Biochemist: Which surface of the target, a chlorophyllide reductase sequence from Hyphomicrobiales, does this nanobody cover? Residues are numbered sequentially along each chain.

Target: MPFFHRKTALAIVGAAATLMQPFAATALPSTAKGQISVGQVMEMIEKADSSPTARQTLVAYVAGVGEAAGVMVDTIGNGGSRIVSCKNAFRLDTGSVRAALKTGAPRQSTWSETPATPLIVADMVKRAGCRIKN

Starting binder: QVQLVESGGGLVQAEGSLRLSCLVSGDTFYFVWMGWYRQAPGKQREFVARILSPDYTYYADSVRGRFTISKDNSKKTLYLQMGSLQPEDTAVYYCRLESDEDYWGQGTQVTVSS

Modelled complex:
């Protein structure tokens, strides 16, 4: 039995219930296109010390972003062309993520509609000194 | 070695329009913040607009609704479309690219006459 409660509180048998959510009851929304929002990431950062779920989610998200970017760069280089090269390894941590999001989305009122991942990646590749041969 | 070269400045009458261009040369990453800044005589350089991609554009309040920033990665060019120009927009306009190093162009003069 799924652990959904409350907002639709009694959907004990209805799988099609408009599930009001277990972990998302107070979570900030994704963007309209289903992208992870700046608001969601900032909430995970703020709650990481007091919520094991927020911490685990944040760590998985940050590691996934960094590892996927690394795979893409390595894959392009292994294809026999050095289209992308970087001076330094990719580095992501809570501080760099927070800074990137605040710089790229300075008005908190926009956070629920602003996709987070492009801002984090742009900052990461900037700090790594990445270049594309033309 | 990344270099930025602005063009498109000049003298224009109030309420007129100009389009500034900034050509990026050298090897750089396309997914970077770029922006326009301006400096009037005797004033500090001030932010005008910045762009990462079409979904991430920001403007100073003084130019919002009148100026449009864009970039064309295939032409390696950043643009500033300036409309409804006023004498207060008179300044040297600088292109900026925020890589691991901070690159600036030499600037292009915009003069708006009454």
């Amino acid at each position: 039995m799924p652990f959904f409660h409350r907002k639709t509180a009694l959907a004990i048998v209805g799988a099609a219930a408009t599930l009001m959510q277990p972990f998302a009851a107070t979570a900030l929304p994704s963007t309209a296109k289903g992208q992870i929002s700046v608001g969601q990431v900032m909430e995970m950062i703020e709650k990481a010390d007091s919520s094991p779920t927020a911490r685990q989610t944040l760590v998985a998200y940050v590691a996934g972003v960094g590892e996927a970017a690394g795979v893409m760069v390595d894959t392009i280089g292994n294809g026999g062309s050095r289209i992308v090269s970087c001076k330094n390894a990719f580095r992501l941590d809570t501080g760099s993520v927070r800074a990137a999001l605040k710089t790229g989305a300075p008005r908190q009122s926009t956070w629920s509609e602003t996709p987070a991942t492009p801002l984090i990646v742009a900052d990461m590749v900037k700090r790594a000194g990445c270049r594309i041969k033309n | 070695q990344v270099q930025l070269v602005e063009s498109g400045g000049g003298l224009v009458q109030a309420e007129g329009s100009l389009r500034l261009s900034c050509l990026v040369s050298g090897d750089t990453f396309y997914f970077v913040w770029m922006g326009w800044y301006r400096q009037a005589p005797g004033k500090q350089r001030e932010f005008v607009a910045r762009i990462l991609s079409p979904d991430y554009t920001y403007y100073a309040d003084s130019v919002r609704g009148r100026f449009t920033i864009s970039k064309d990665n295939s032409k390696k060019t950043l643009y500033l479309q300036m409309g409804s120009l006023q004498p207060e927009d008179t300044a040297v306009y600088y292109c900026r690219l925020e890589s691991d190093e901070d690159y600036w162009g030499q600037g292009t003069q915009v003069t708006v006459s009454s």

Structural biologist: It covers a mostly nonpolar patch of helix and loop, plus the basic C-terminal stretch. Every structure and outcome here comes from computation on a predicted interface, not from measurement. Each variant is compared with the reference, the best binder so far.

Biochemist: How would F to L at position 31 and L to I at 52 change the binder's engagement?

Structural biologist: They greatly weaken predicted engagement. F31 in CDR1 and L52 in CDR2 both rest against the target's helical A122. The variant cannot be placed reliably, so its contacts offer no explanation.

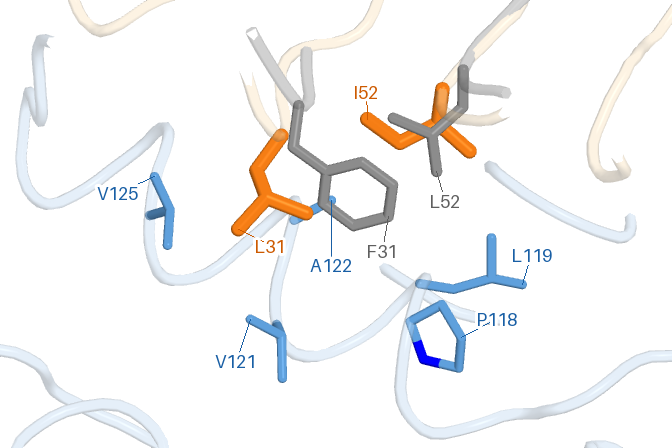
F to L at 31 and L to I at 52 near target P118 and A122, with old side chains gray, new ones orange and target residues blue. Each close-up shows one of several predicted models, with close polar atoms joined by dashes; the description keeps to bonds found in a majority of the models.

Biochemist: Is complex formation favoured by E to D at 98 and S to D at 99?

Structural biologist: Favoured, in the model, and this becomes the reference. In CDR3, D98 keeps the salt bridge to target K126, D99 adds one to target R131, and binder E101 gains one with target K87. Extra negative charge plausibly suits this basic patch.

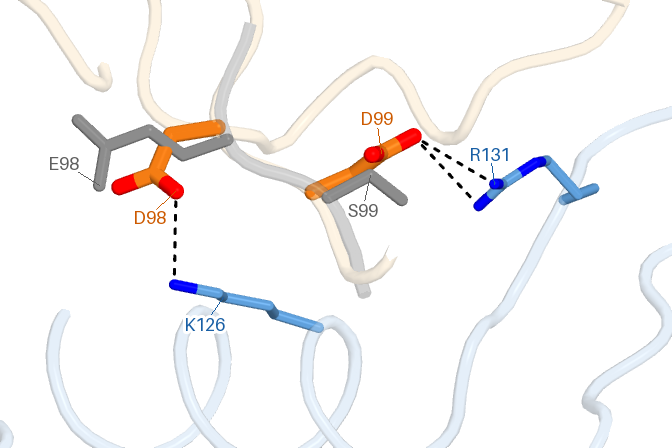
E to D at 98 and S to D at 99, with target K126 and R131.

Biochemist: Are Y to W at 30 and L to V at 52 harmful or helpful?

Structural biologist: Very harmful, the prediction suggests. Y30 normally lies against target I132, and L52 against A122. One grows and the other shrinks, but the variant's placement is too uncertain to blame either.

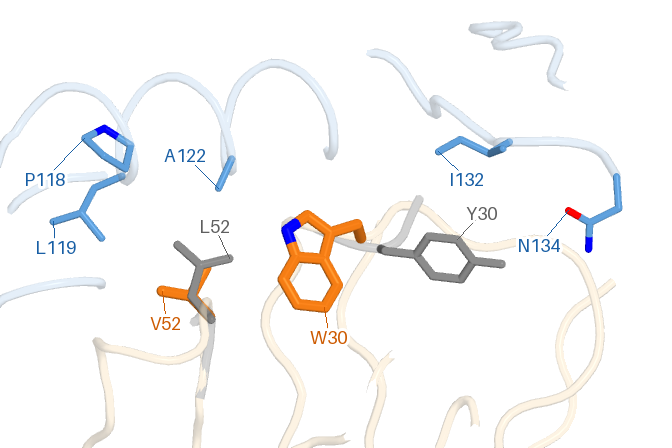
Y to W at 30 and L to V at 52, overlaid on the reference pose near target I132 and A122.

Biochemist: With D to R at 27 and Y to F at 58, is binding predicted to be stronger?

Structural biologist: No, it appears far weaker, with no dependable binding geometry. Arginine replaces an acid beside target K133, and phenylalanine lacks the hydroxyl for Y58's hydrogen bond to the target's G104 backbone. Either could matter.

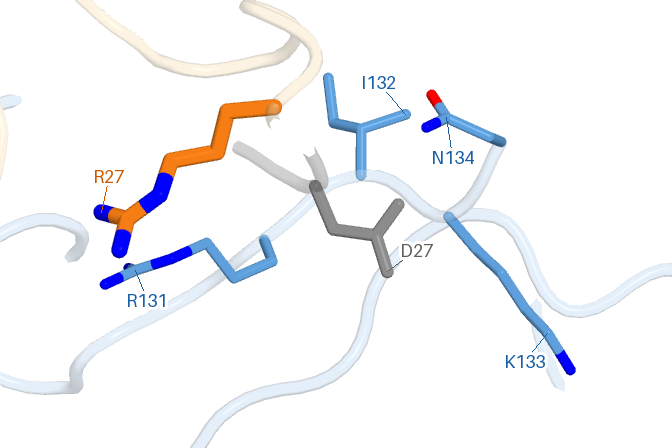
D to R at 27, with target R131 through N134.

Biochemist: Tell me whether D to E at 27 with D to S at 100 gains or loses affinity.

Structural biologist: It loses much predicted affinity. E27 still touches target K133 and reaches the N134 backbone, but S100 gives up salt bridges to target K87 and R131. Binder T28 also loses its backbone hydrogen bond with target I132.

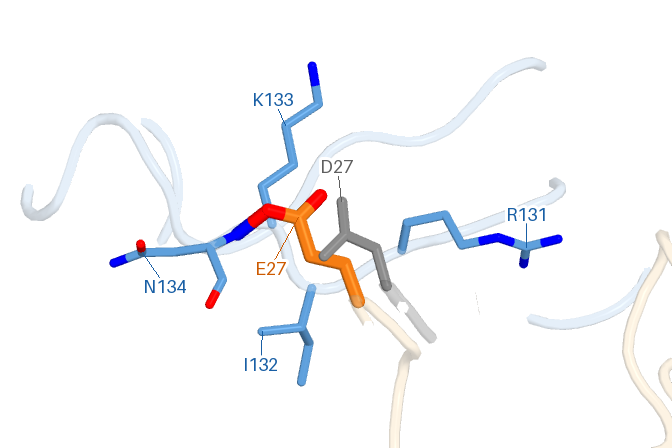
D to E at 27, with target I132, K133 and N134.

Biochemist: Classify L to W at 52 with Y to H at 58: affinity-enhancing, affinity-reducing or neutral?

Structural biologist: Strongly affinity-reducing, as computed. Tryptophan might crowd target A122, while histidine changes the ring over target G104 and P106. Without a trustworthy model of the complex, the cause stays open.

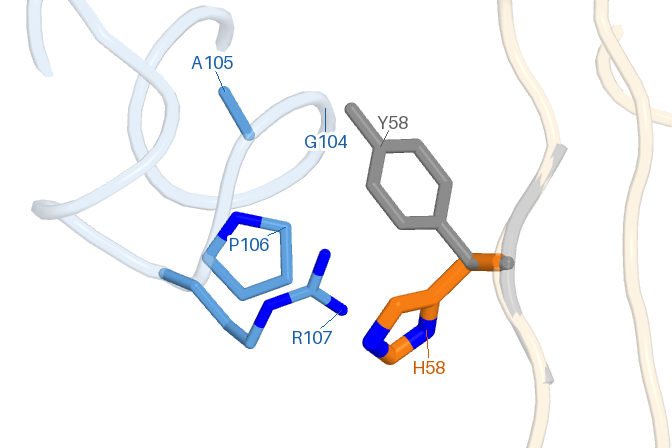
Y to H at 58, overlaid on the reference pose near target G104 and P106.

Biochemist: What do T to I at 28 and Y to Q at 103 do to engagement?

Structural biologist: They strengthen modelled engagement, and both carry forward. I28 keeps the backbone bond with target I132, and Q103, like the tyrosine, only grazes target R131. Neither explains the gain directly, though binder D27 now contacts I132 and E101 pairs with R131.

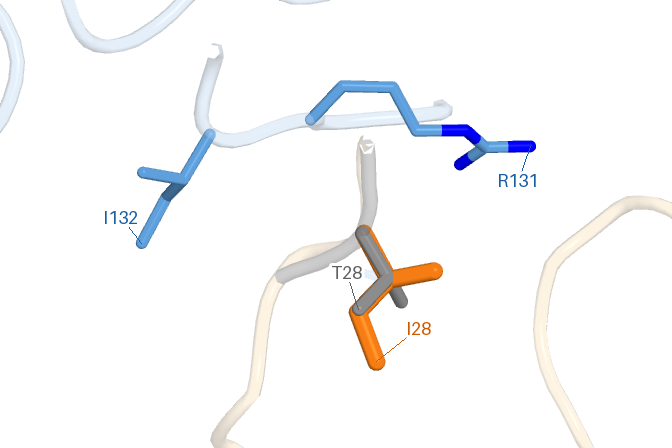
T to I at 28, with target R131 and I132.

Biochemist: Do Y to N at 58 and D to E at 99 favour or disfavour the complex?

Structural biologist: The prediction heavily disfavours it and settles on no credible arrangement. Asparagine removes the ring covering target G104 and P106, and glutamate lengthens the acid paired with target R131. Their effects cannot be separated.

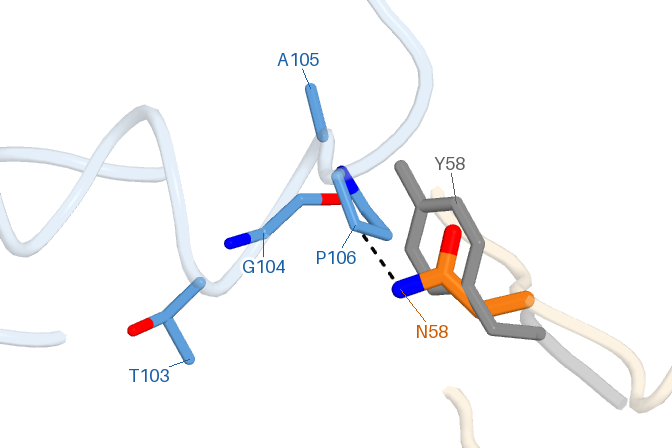
Y to N at 58, with target T103 through P106.

Biochemist: Do Y to Q at 58 and D to S at 100 help or harm?

Structural biologist: They are predicted to do considerable harm. Q58 keeps the hydrogen bond to target G104 but loses the ring's packing, S100 forfeits its salt bridges, and CDR1 loses backbone bonds to target R131 and I132.

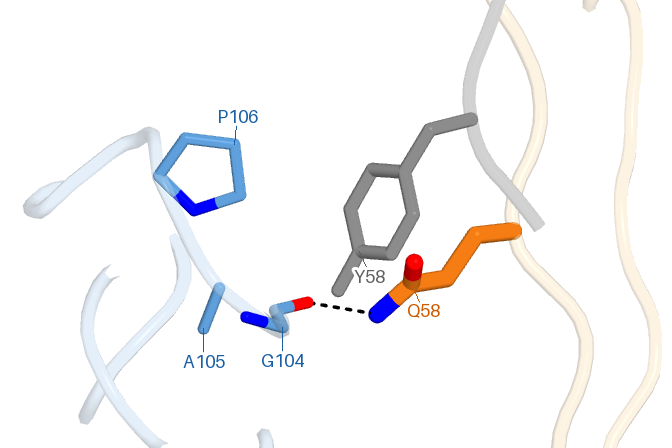
Y to Q at 58, with target G104, A105 and P106.

Biochemist: Should D to E at 98 and D to S at 99 bind more strongly?

Structural biologist: No, binding is expected to be weaker. Restoring the starting residues costs these positions their salt bridges with target K126 and R131, which supports the value of the aspartate pair.

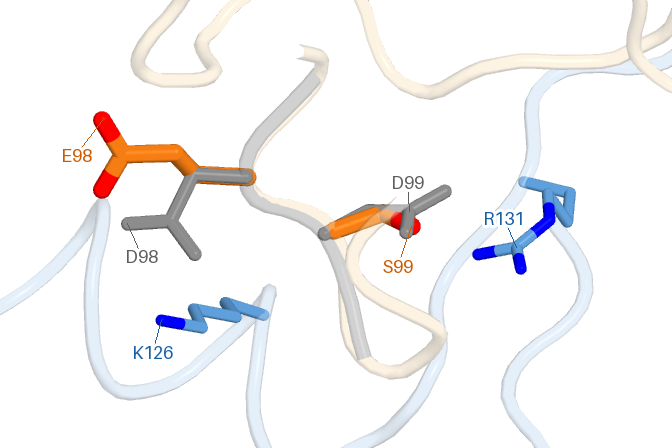
D to E at 98 and D to S at 99, with target K126 and R131.

Biochemist: Is affinity gained or lost with F to L at 29 and Y to G at 30?

Structural biologist: Lost, by prediction. L29 still meets target V125, C130 and I132 but no longer reaches V84. G30 loses the tyrosine's hydrogen bond to target N134, and I28's backbone bond goes too. Smaller residues may support this loop less well.

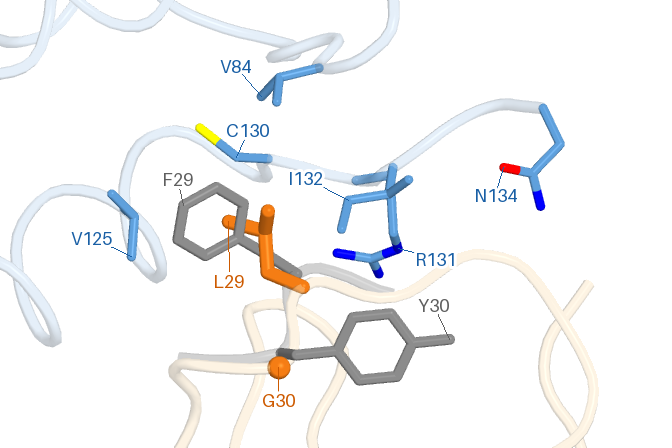
F to L at 29 and Y to G at 30, with target V84, V125, I132 and N134.

Biochemist: How would you classify F to L at 31 with Y to H at 58?

Structural biologist: Affinity-enhancing in the model, making it the new reference. L31 trades target P118 for V121 while keeping A122, a nonpolar match. H58 preserves both the G104 hydrogen bond and the ring packing. Each mutation fared badly earlier alongside a change at 52, which casts suspicion on that position, although the reference has changed since.

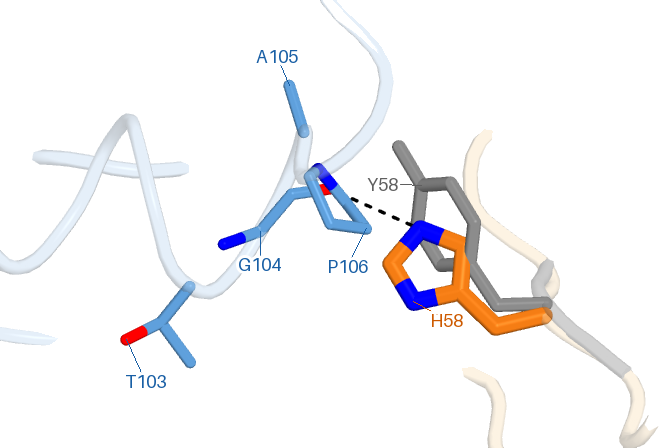
Y to H at 58, with target T103 through P106.

Biochemist: How does engagement respond to D to G at 27 and D to G at 99?

Structural biologist: Computed engagement falls sharply. G27 loses its hold on target R131 through K133, and G99 loses the R131 salt bridge. I28 gains packing but loses its backbone bond, while F29 leaves target V84 and V125. Glycine may loosen the loops.

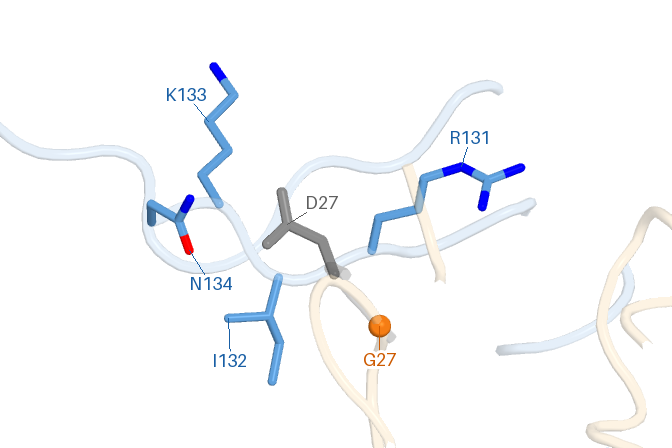
D to G at 27, with target R131 through N134.

Biochemist: Is complex formation favoured with Y to W at 30 and Y to W at 56?

Structural biologist: Strongly disfavoured, in the prediction. W30 hardly reaches target I132. In CDR2, W56 keeps target T114 and L119 but loses P115 and P118, including the hydrogen bond to P115's backbone. Larger rings seem to fit less well.

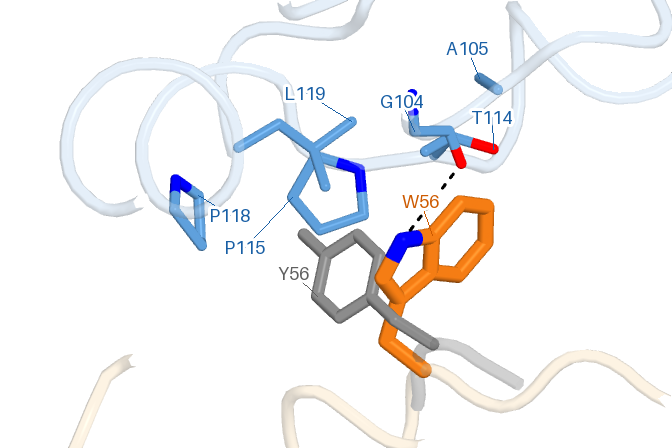
Y to W at 56, with target T114, P115, P118 and L119.

Biochemist: Are D to N at 27 and F to P at 29 helpful or harmful?

Structural biologist: Markedly harmful, as modelled. N27 keeps the backbone bond to target R131 and adds one to N134, but P29 largely abandons the hydrophobic cluster of target V84, V125, C130 and I132. That loss is a likely contributor.

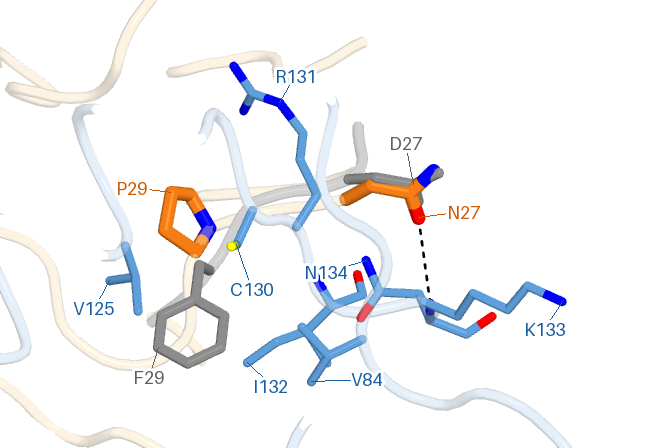
D to N at 27 and F to P at 29, with target V84, V125 and C130 through N134.

Biochemist: Are Y to S at 30 and L to I at 31 predicted to tighten binding?

Structural biologist: No, it appears weaker. S30 only brushes target I132, I31 shifts from target V121 to P118, and I28's backbone bond with I132 disappears.

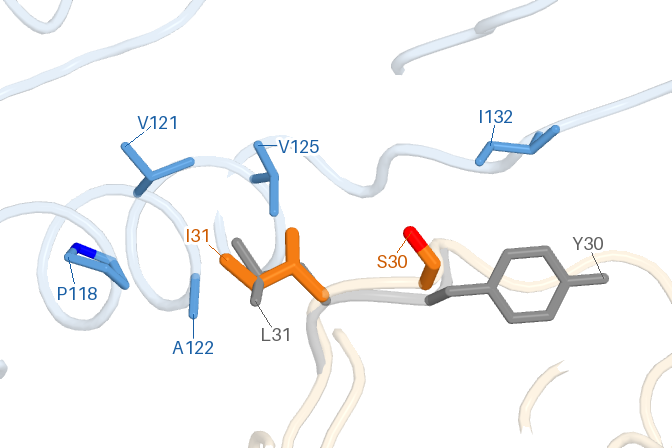
Y to S at 30 and L to I at 31, with target P118, V121, A122 and I132.

Biochemist: Which design comes out best overall?

Structural biologist: The one carrying I28, L31, H58, D98, D99 and Q103. It is predicted to bind far better than the start, with a confidently modelled interface.

Final binder: QVQLVESGGGLVQAEGSLRLSCLVSGDIFYLVWMGWYRQAPGKQREFVARILSPDYTHYADSVRGRFTISKDNSKKTLYLQMGSLQPEDTAVYYCRLDDDEDQWGQGTQVTVSS

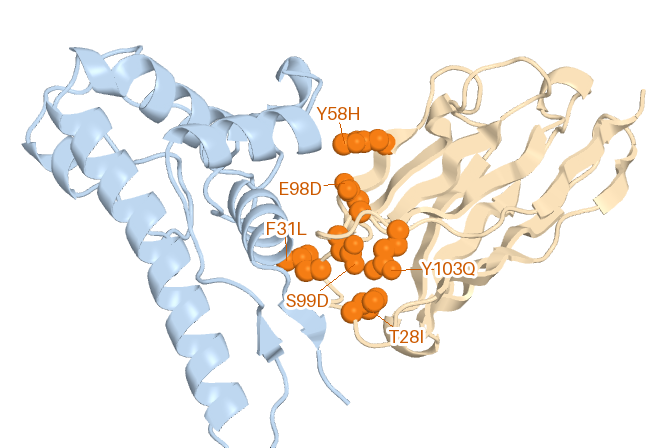
The final complex, with the target pale blue, the binder pale orange and side chains differing from the start as orange spheres.

Biochemist: What does this target want from a binder?

Structural biologist: The predictions favour acids at binder positions 98 to 101, facing target K87, K126 and R131. In CDR1, they favour D27 and I28 making backbone bonds to target R131 and I132, F29 filling the hydrophobic cluster, and Y30 against I132. Nonpolar L31 and L52 suit the target helix at A122. Rings that also donate hydrogen bonds suit the exposed target backbone: Y56 at P115, and histidine or tyrosine at 58 by G104.

They argue against removing the acids at 99 or 100, shrinking 29 or 30, putting tryptophan at 30 or 56, and replacing D27 or L52. Because the mutations come in pairs, each single-position preference remains an inference.